# Fitting a minibinder to an oily, charge-edged helical surface

How can a small protein cover exposed hydrophobic side chains while accommodating the charges beside them? This is the problem posed by our target, a prolyl 4-hydroxylase alpha subunit Fe(2+) 2OG dioxygenase domain-containing protein. Its largely helical site mixes aromatic and aliphatic groups with acidic and other polar ones.

Target sequence: MIYIQDDFIDKDLFNIACNYLKKGDFITHTVGEKNFYIQESPSTFDEYVLNKLALTEGRPLENILSFFRVSTDKLDNTWRIHSDLNIDGKRPDRAAVLYMSPREREDLHGTAFWEHAIYGKNLPSDITDETYDQLIRVDSENLDMWRLVSVSGYEQNRLISYPANYFHSKYPNKSWKEGREVYVIFYKFKKN

Starting binder, 63 residues: MSEDEDEEFVEQFSKVLKRDLHKYTFMYEDDDYYYYGLKNGNLLPILALAKDGKRVRYLVTPA

Here is the predicted structure of the unmutated complex.
């Protein structure tokens, strides 16, 4: 199930996080074979977000990986349809994105969700690395295999959360000159 | 990213979290933190204030 929460973080806390993002140096961070242009997030912020997400989920959570991310036409500019099957060598249950771009930027810095002609809306749990690699590298740009199901549009301080095995992409399918600024967190459900 | 900016973030973020302290009641403490929660709520704390004054933690989570 996809969750959408507007005004997710207190306005003053959100502004502090946005200022931190803008002042930081972004580095290349490799997750599996994919390179991200990211800034490490403070653990105080990660804990705050994770605990607000735990209230939404109604259960305790474990943080797998979290960071600030900027995508531009020169940095982290690759568009593709994918699932978050392997994040830092782990299998998340869900991912969440907090939109942080300034309001004056153009719209549609959102997230699209897709249905594959064969696999449906989500990646099978038992898929082999070879089959997944073929699916993502061969089919992700072949729109005959994909149907657009939904789009979560940009709203500043909007959080979206979705199952990690859902097929999704950045939206729209283009590069951004001014940047798409987000906070990303991948998490698991804790067992009691 | 410099460690000084990270410490500044924690200070700024903690100051804002601390504004809500008046909504909660002291519950208990350990060696490192004072814990605050709802007077008639569940037994789980919501905020923890570090005794060294450097951090406030947001602890609201389901049991």
């Amino acid at each position: 199930m996809i969750y959408i929460q507007d005004d997710f973080i207190d306005k003053d806390l959100f502004n502090i996080a946005c200022n931190y993002l803008k002042k930081g140096d972004f580095i290349t961070h490799t997750v599996g074979e994919k390179n991200f242009y990211i800034q490490e997030s403070p653990s105080t912020f990660d804990e705050y977000v994770l605990n607000k997400l735990a209230l939404t989920e109604g259960r305790p959570l474990e943080n797998i990986l979290s960071f600030f991310r900027v995508s531009t036409d020169k940095l982290d500019n690759t568009w593709r349809i994918h699932s978050d099957l392997n994040i830092d060598g782990k299998r998340p249950d869900r991912a969440a994105v907090l939109y942080m771009s300034p309001r004056e930027r153009e719209d549609l810095h959102g997230t699209a969700f897709w249905e594959h002609a064969i696999y449906g809306k989500n990646l099978p749990s038992d898929i082999t690395d070879e089959t997944y690699d073929q699916l993502i590298r061969v089919d992700s740009e072949n729109l005959d295999m994909w149907r657009l199901v939904s789009v979560s549009g940009y709203e500043q301080n909007r959080l979206i959360s979705y199952p990690a095995n859902y097929f999704h992409s950045k939206y729209p399918n283009k590069s951004w000159k001014e940047g798409r600024e987000v906070y990303v967190i991948f998490y698991k459900f804790k067992k009691n | 990213m410099s460690e000084d900016e990270d410490e500044e973030f924690v200070e700024q973020f903690s100051k804002v979290l601390k504004r809500d302290l008046h909504k909660y009641t002291f519950m208990y403490e350990d060696d490192d933190y004072y814990y605050y929660g709802l007077k008639n709520g569940n037994l789980l704390p919501i905020l923890a204030l570090a005794k060294d004054g450097k951090r406030v933690r947001y602890l609201v989570t389901p049991a």

All structures and binding outcomes here are computer predictions, not measurements. Each mutant is built from the best design so far, called the reference, and compared with it. Mutations always refer to the binder.

## F9Y, V16A, L17F

Q: Is the F9Y/V16A/L17F mutant predicted to bind better than the reference, worse, or the same?

A: Far worse. In the reference's first helix, Phe9 nestles among target Ile16, Tyr20, Pro42 and Phe45, Val16 meets target Asp12 and Leu13, and Leu17 meets target Tyr48. The mutant cannot be placed reliably. Changing size and polarity along this nonpolar face may spoil the fit.

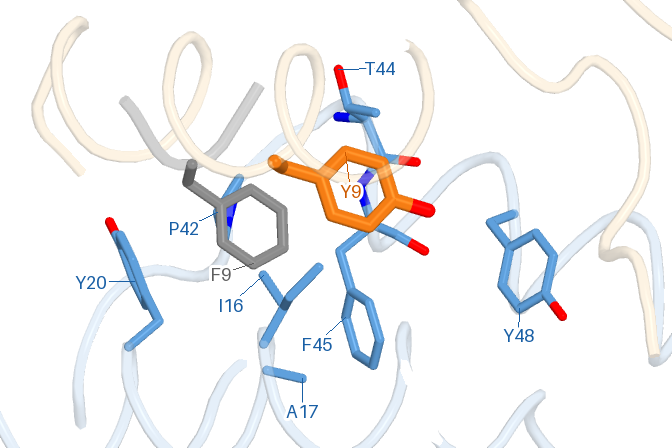
F9Y overlaid on the earlier pose near target Ile16, Tyr20 and Phe45, with the old side chain gray, the new orange and target residues blue. Each close-up shows one of several predicted models, with close polar atoms joined by dashes; the description keeps to bonds found in a majority of the models.

## F13Y, R55Q, Y58D

Q: Is the F13Y/R55Q/Y58D mutant predicted to bind more strongly?

A: No, it appears far weaker. Binder Phe13 normally sits among target Leu13, Thr44, Phe45 and Tyr48. On the fourth strand, binder Arg55 hydrogen-bonds to target Thr44, and binder Tyr58 lies against target Tyr48, Asn51 and Lys52. No dependable complex emerges; trading that ring for a small acid plausibly sacrifices packing.

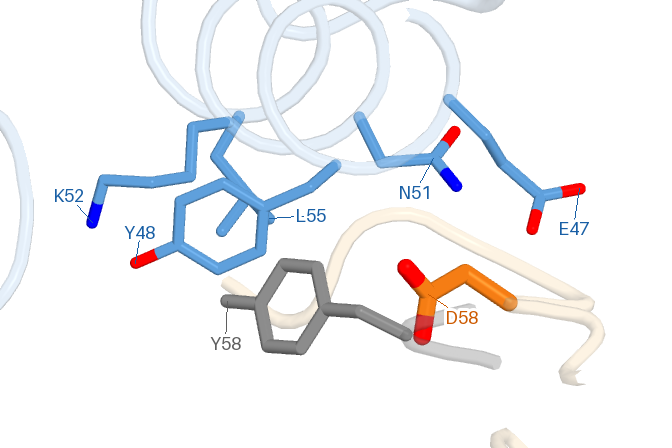
Y58D overlaid on the earlier pose beside target Tyr48, Asn51 and Lys52.

## R55W, Y58R, P62S

Q: True or false: R55W/Y58R/P62S is predicted to favor binding.

A: False; it is expected to disfavor binding heavily. The pose becomes uncertain. Binder Tyr58 again loses its ring, while serine replaces Pro62, which covers target Ala54, Leu55, Gly58 and Arg59. Both mutations put polar groups where rings lay, which may contribute.

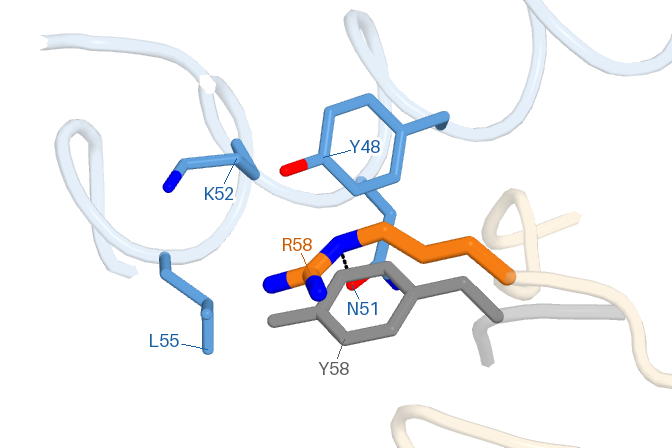
Y58R with target Tyr48, Asn51, Lys52 and Leu55.

## D6E, R55K, T61S

Q: Does D6E/R55K/T61S make predicted binding better, worse, or the same?

A: Far worse. Binder Asp6 only grazes target Tyr20, as binder Thr61 does target Asn51 and Pro60. Lysine keeps binder Arg55's charge but may miss its hydrogen bond to target Thr44. These modest contacts hardly explain why the mutant has no reliable pose.

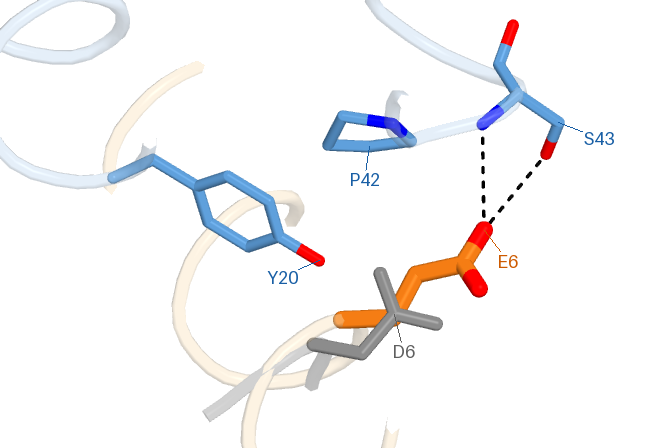
D6E near target Tyr20, Pro42 and Ser43.

## D6N, L17M, R55I

Q: Is the D6N/L17M/R55I mutant predicted to bind more tightly?

A: No, it looks much weaker. Its placement is unresolved. Isoleucine's side chain cannot make binder Arg55's hydrogen bond, and a more flexible methionine replaces Leu17 beside target Tyr48. Either could matter, as could neutralizing binder Asp6.

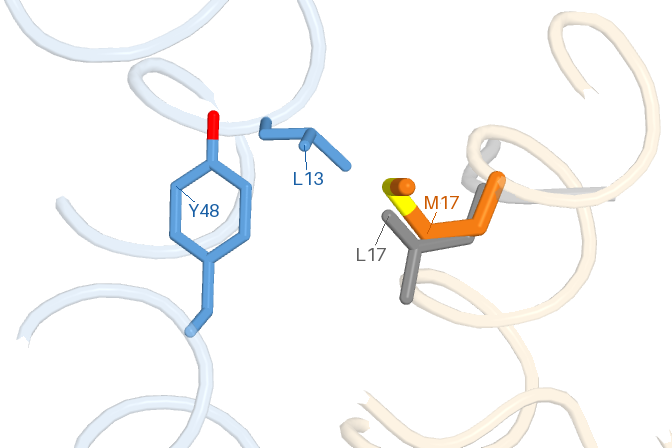
L17M beside target Leu13 and Tyr48.

## D6F, F9Y, L59F

Q: True or false: D6F/F9Y/L59F should favor binding in the model.

A: False; predicted binding falls sharply. Rings replace binder Asp6 and Leu59, the latter only brushing target Glu47 and Asn51, and binder Phe9 gains a hydroxyl. With no trustworthy pose, the effects of bulk and polarity cannot be separated.

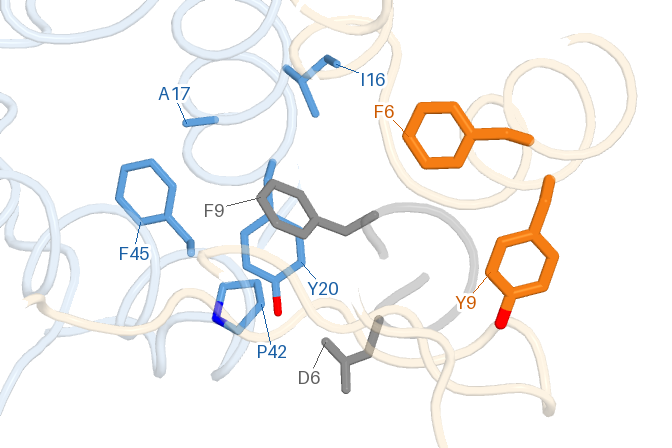
F9Y and D6F overlaid on the earlier pose near target Ile16, Tyr20 and Pro42.

## E5K, F9I, R19H

Q: Is the E5K/F9I/R19H mutant's computed binding better, worse, or the same?

A: Far worse. Binder Glu5 has no lasting contact here, but binder Arg19 forms salt bridges with target Asp10 and Asp12, which a shorter, mostly neutral histidine would struggle to keep. Isoleucine also lacks binder Phe9's flat face. No clear pose results.

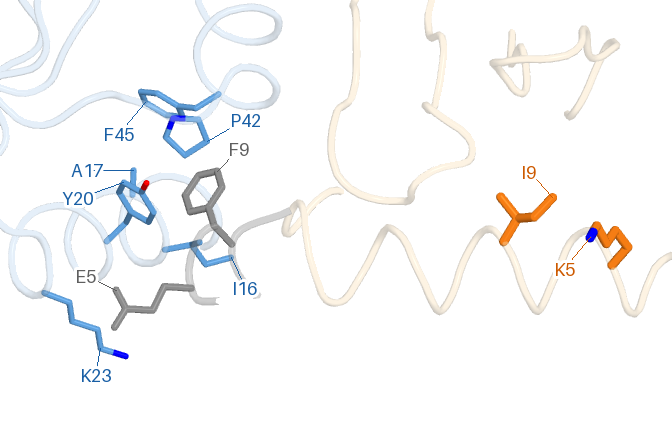
F9I and E5K overlaid on the earlier pose near target Ile16, Tyr20 and Phe45.

## S2D, F13W, K39P

Q: Is the S2D/F13W/K39P mutant predicted to bind more strongly?

A: Yes, it appears stronger and becomes the reference. Binder Trp13 keeps phenylalanine's contacts with target Leu13, Thr44, Phe45 and Tyr48 and also reaches target Ile16, although binder Leu17 leaves target Tyr48. The larger ring plausibly fills this hydrophobic patch more fully. The two loop mutations make no steady contact but could contribute indirectly.

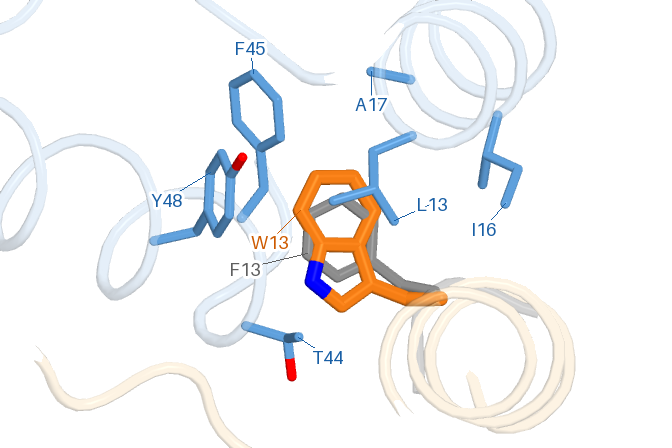
F13W among target Leu13, Ile16, Thr44, Phe45 and Tyr48.

## D6N, F9M, Q12K

Q: True or false: D6N/F9M/Q12K is expected to favor binding.

A: False; it is predicted to weaken binding greatly. In the new reference, Asp6 rests on target Tyr20, Gln12 on target Ile16, and Phe9 also touches target Thr44. The mutant's pose is unreliable. Methionine may not replace a rigid ring, and lysine brings charge near a hydrocarbon side chain.

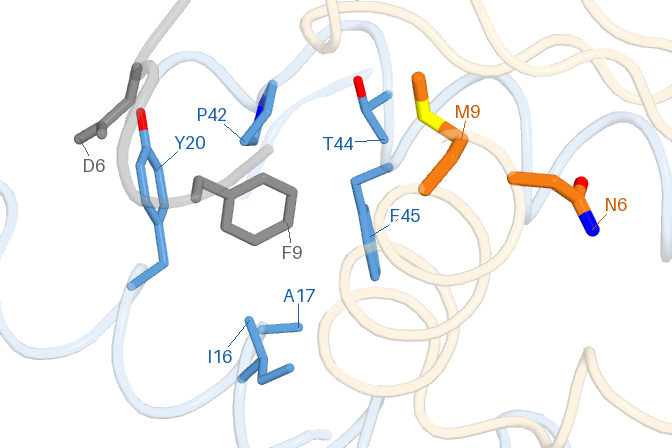
F9M and D6N overlaid on the earlier pose near target Ile16, Tyr20 and Phe45.

## D4N, T25S, L49V

Q: Is the D4N/T25S/L49V mutant predicted to bind better, worse, or the same?

A: About the same, so the reference stays. These loop and strand positions have no persistent target contact before or after, which may explain their tolerance. Binder Met1 newly touches target Ser43, without evident benefit.

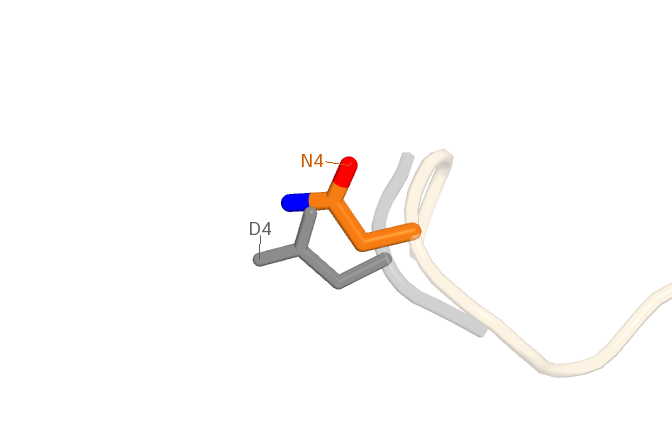
D4N, with no target residue close enough to draw.

## E5D, F9G, R19K

Q: Is the E5D/F9G/R19K mutant predicted to bind more strongly?

A: No, it appears far weaker. The reference's Glu5 now lies along target Pro42, Ser43 and Thr44, hydrogen-bonding to the latter two, while its Arg19 pairs with target Asp12. Aspartate shortens the reach, lysine alters the salt-bridge geometry, and glycine removes binder Phe9's ring. Any could underlie the unsettled pose.

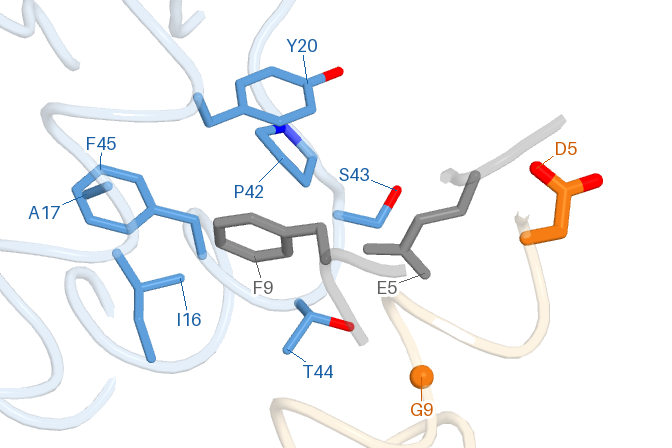
E5D and F9G overlaid on the earlier pose near target Pro42, Ser43, Thr44 and Phe45.

## F9M, R19K, R57K

Q: True or false: F9M/R19K/R57K is predicted to favor binding.

A: False; modelled binding drops steeply. Binder Arg19 and Arg57 normally pair with target Asp12 and Glu47, respectively. Lysine preserves charge but lacks arginine's flat, forked hydrogen-bonding group. Since binder Phe9 changes too, the uncertain pose cannot be blamed on the lysines alone.

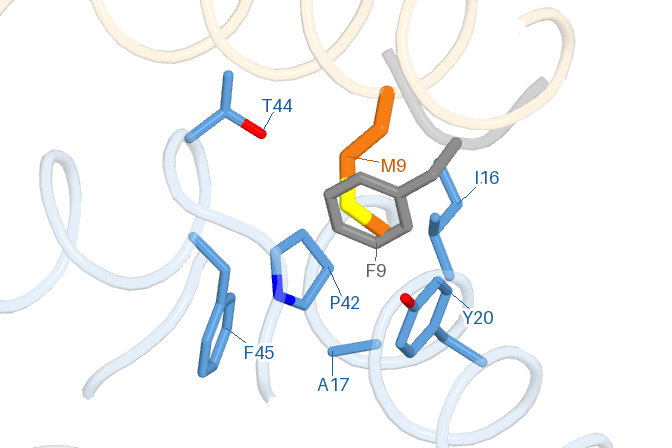
F9M among target Ile16, Tyr20, Pro42 and Phe45.

## R57E, P62D, A63E

Q: Does R57E/P62D/A63E leave predicted binding better, worse, or the same?

A: Far worse. Binder Glu57 loses arginine's salt bridge to target Glu47, as expected for like charges. Binder Asp62 gives up proline's packing around target Leu55 and only skims target Pro60, which binder residue 63 no longer brushes. Acids seem poorly suited to this strand and tail.

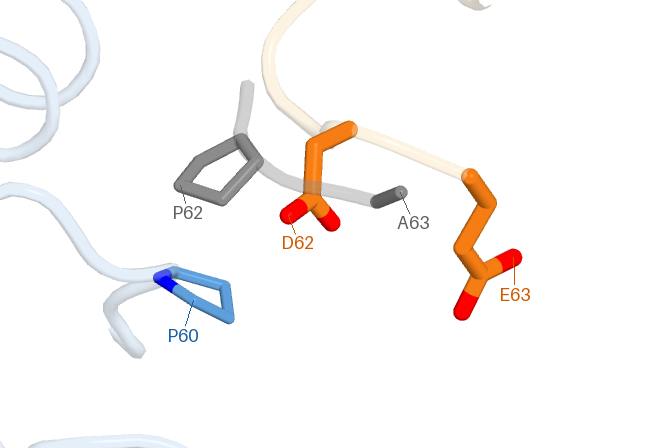
P62D and A63E near target Pro60, with the old binder overlaid on the new pose.

## D20S, K23L, L38K

Q: Is the D20S/K23L/L38K mutant predicted to bind more tightly?

A: Yes, it appears far stronger and becomes the reference. None of these positions, in the first helix and second strand, steadily touches the target before or after. Elsewhere, binder Leu17 regains target Tyr48 and binder Leu43 gains target Leu55 and Gly58, while binder Pro62 leaves target Ala54, Gly58 and Arg59. The binder may settle differently, but the contacts do not identify the responsible mutation.

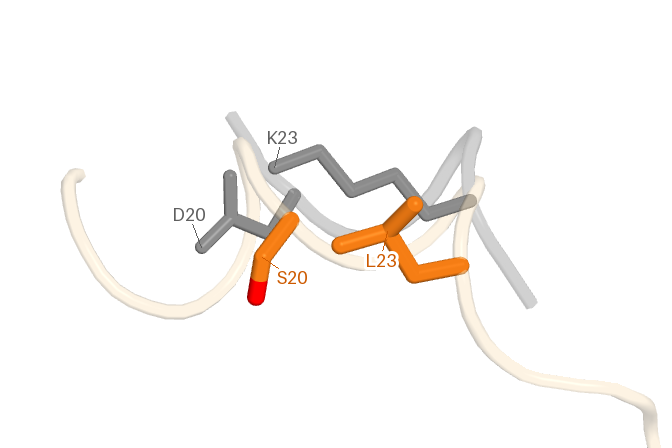
D20S and K23L, with no target residue near enough to draw.

## F9W, L17Y, V60I

Q: True or false: F9W/L17Y/V60I is expected to favor binding.

A: False; predicted binding is far poorer. Binder Phe9, Leu17 and Val60 all grow, the last where it meets target Asn51 and Leu55. Crowding at already occupied sites is possible, though there is no credible pose to check.

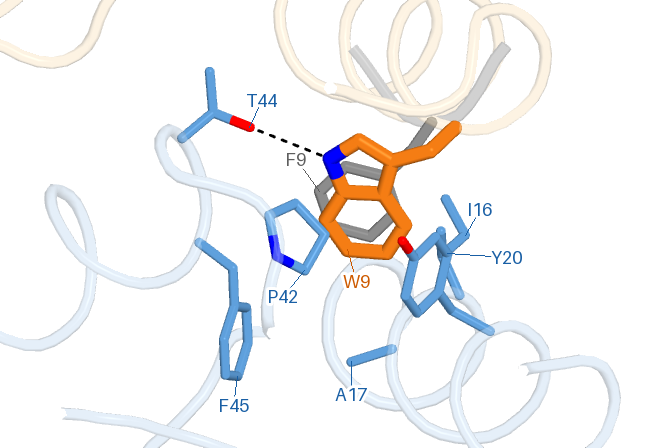
F9W among target Ile16, Tyr20, Pro42 and Phe45.

## V16F, R19F, V60A

Q: Is the V16F/R19F/V60A mutant's computed binding better, worse, or the same?

A: Far worse. Binder Phe16 keeps valine's contacts and adds target Asp10, but binder Phe19 loses the salt bridge to target Asp12, and binder Ala60 scarcely reaches target Asn51 and Leu55. Binder Leu17 and Leu43 lose packing too. Rings probably offer this acidic edge little in return.

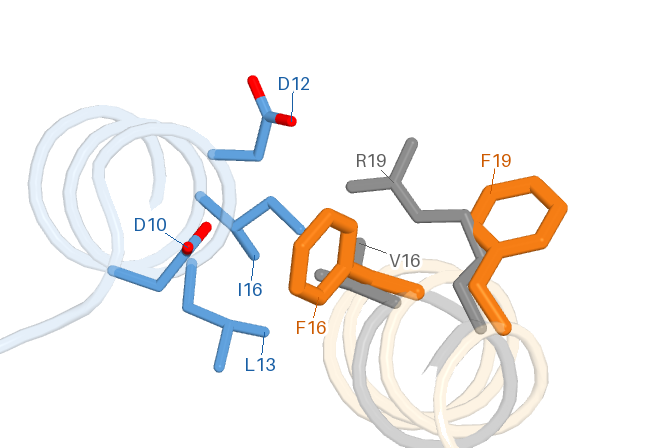
V16F and R19F near target Asp10, Asp12, Leu13 and Ile16.

## D6W, F9Y, V60S

Q: Is the D6W/F9Y/V60S mutant predicted to bind more strongly?

A: No, it appears much weaker. Tryptophan adds bulk where binder Asp6 meets target Tyr20, binder Phe9 gains a hydroxyl, and small, polar serine replaces Val60 against target Leu55. Disturbing both ends of the interface may explain the ill-defined pose.

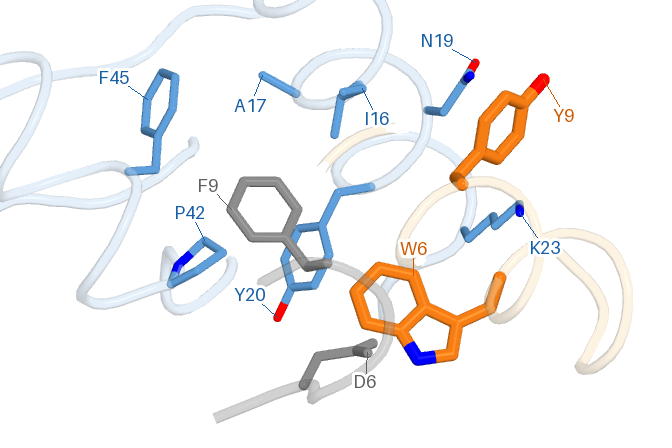
F9Y and D6W overlaid on the earlier pose near target Ile16, Tyr20 and Pro42.

## F9Y, L43A, Y58F

Q: True or false: F9Y/L43A/Y58F is predicted to favor binding.

A: False; it is expected to disfavor binding heavily. Binder Tyr9 hydrogen-bonds to target Thr44 but loses target Phe45. Binder Ala43 abandons leucine's contacts with target Leu55, Gly58 and Arg59. Binder Phe58 retains tyrosine's packing and backbone hydrogen bond to target Asn51, adding target Lys52. Binder Trp13, Leu17 and Pro45 also shed contacts, while Glu5 and Pro62 gain some. Lost hydrophobic packing seems to outweigh the gains.

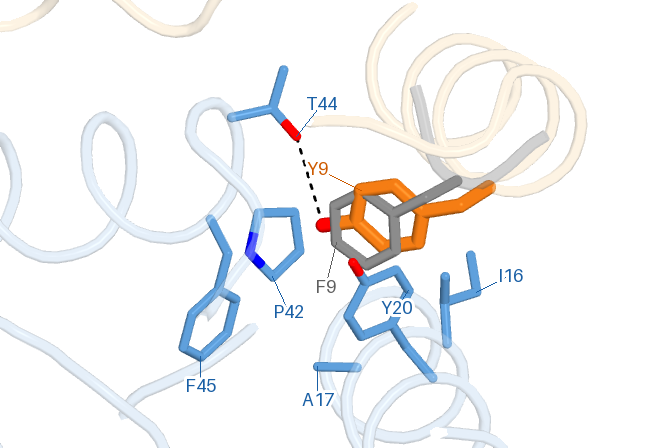
F9Y among target Ile16, Tyr20, Pro42, Thr44 and Phe45.

## What this target wants

The best design carries S2D, F13W, D20S, K23L, L38K and K39P. It has a confidently modelled interface and is predicted to bind far better than the start.

Final binder: MDEDEDEEFVEQWSKVLKRSLHLYTFMYEDDDYYYYGKPNGNLLPILALAKDGKRVRYLVTPA

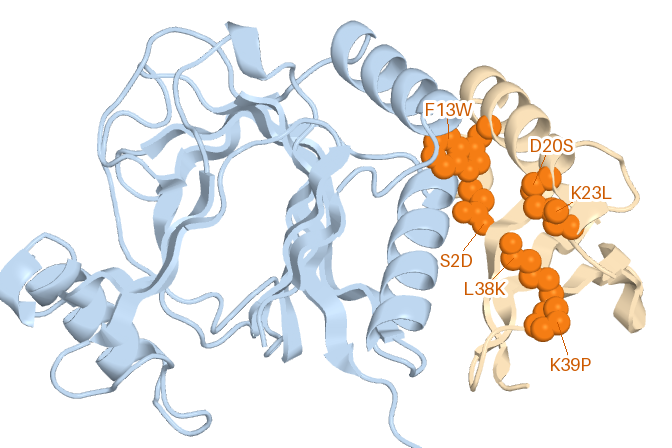
The final complex, with the target pale blue, the binder pale orange and side chains that differ from the start as orange spheres.

The predictions favor an aromatic center: binder Phe9 and Trp13 over target Ile16 and Phe45, with binder Leu17 and Tyr58 against target Tyr48. Every mutant replacing Phe9 has far weaker predicted binding, though each carries other mutations. Binder position 58 seems to need its ring, while its backbone hydrogen-bonds to target Asn51.

Around this center, they favor nonpolar side chains: binder Val16 at target Leu13, and binder Leu43, Pro45 and Val60 around target Leu55. At the edges, they favor binder Arg19 and Arg57 opposite target Asp12 and Glu47, and binder Glu5 hydrogen-bonding to target Ser43 and Thr44.

They argue against shrinking the hydrophobic contacts, enlarging them indiscriminately, removing the salt bridges or making the last strand acidic. Positions away from the interface also deserve attention, since they can shift predicted binding greatly. Because mutations come in groups, these preferences remain inferences.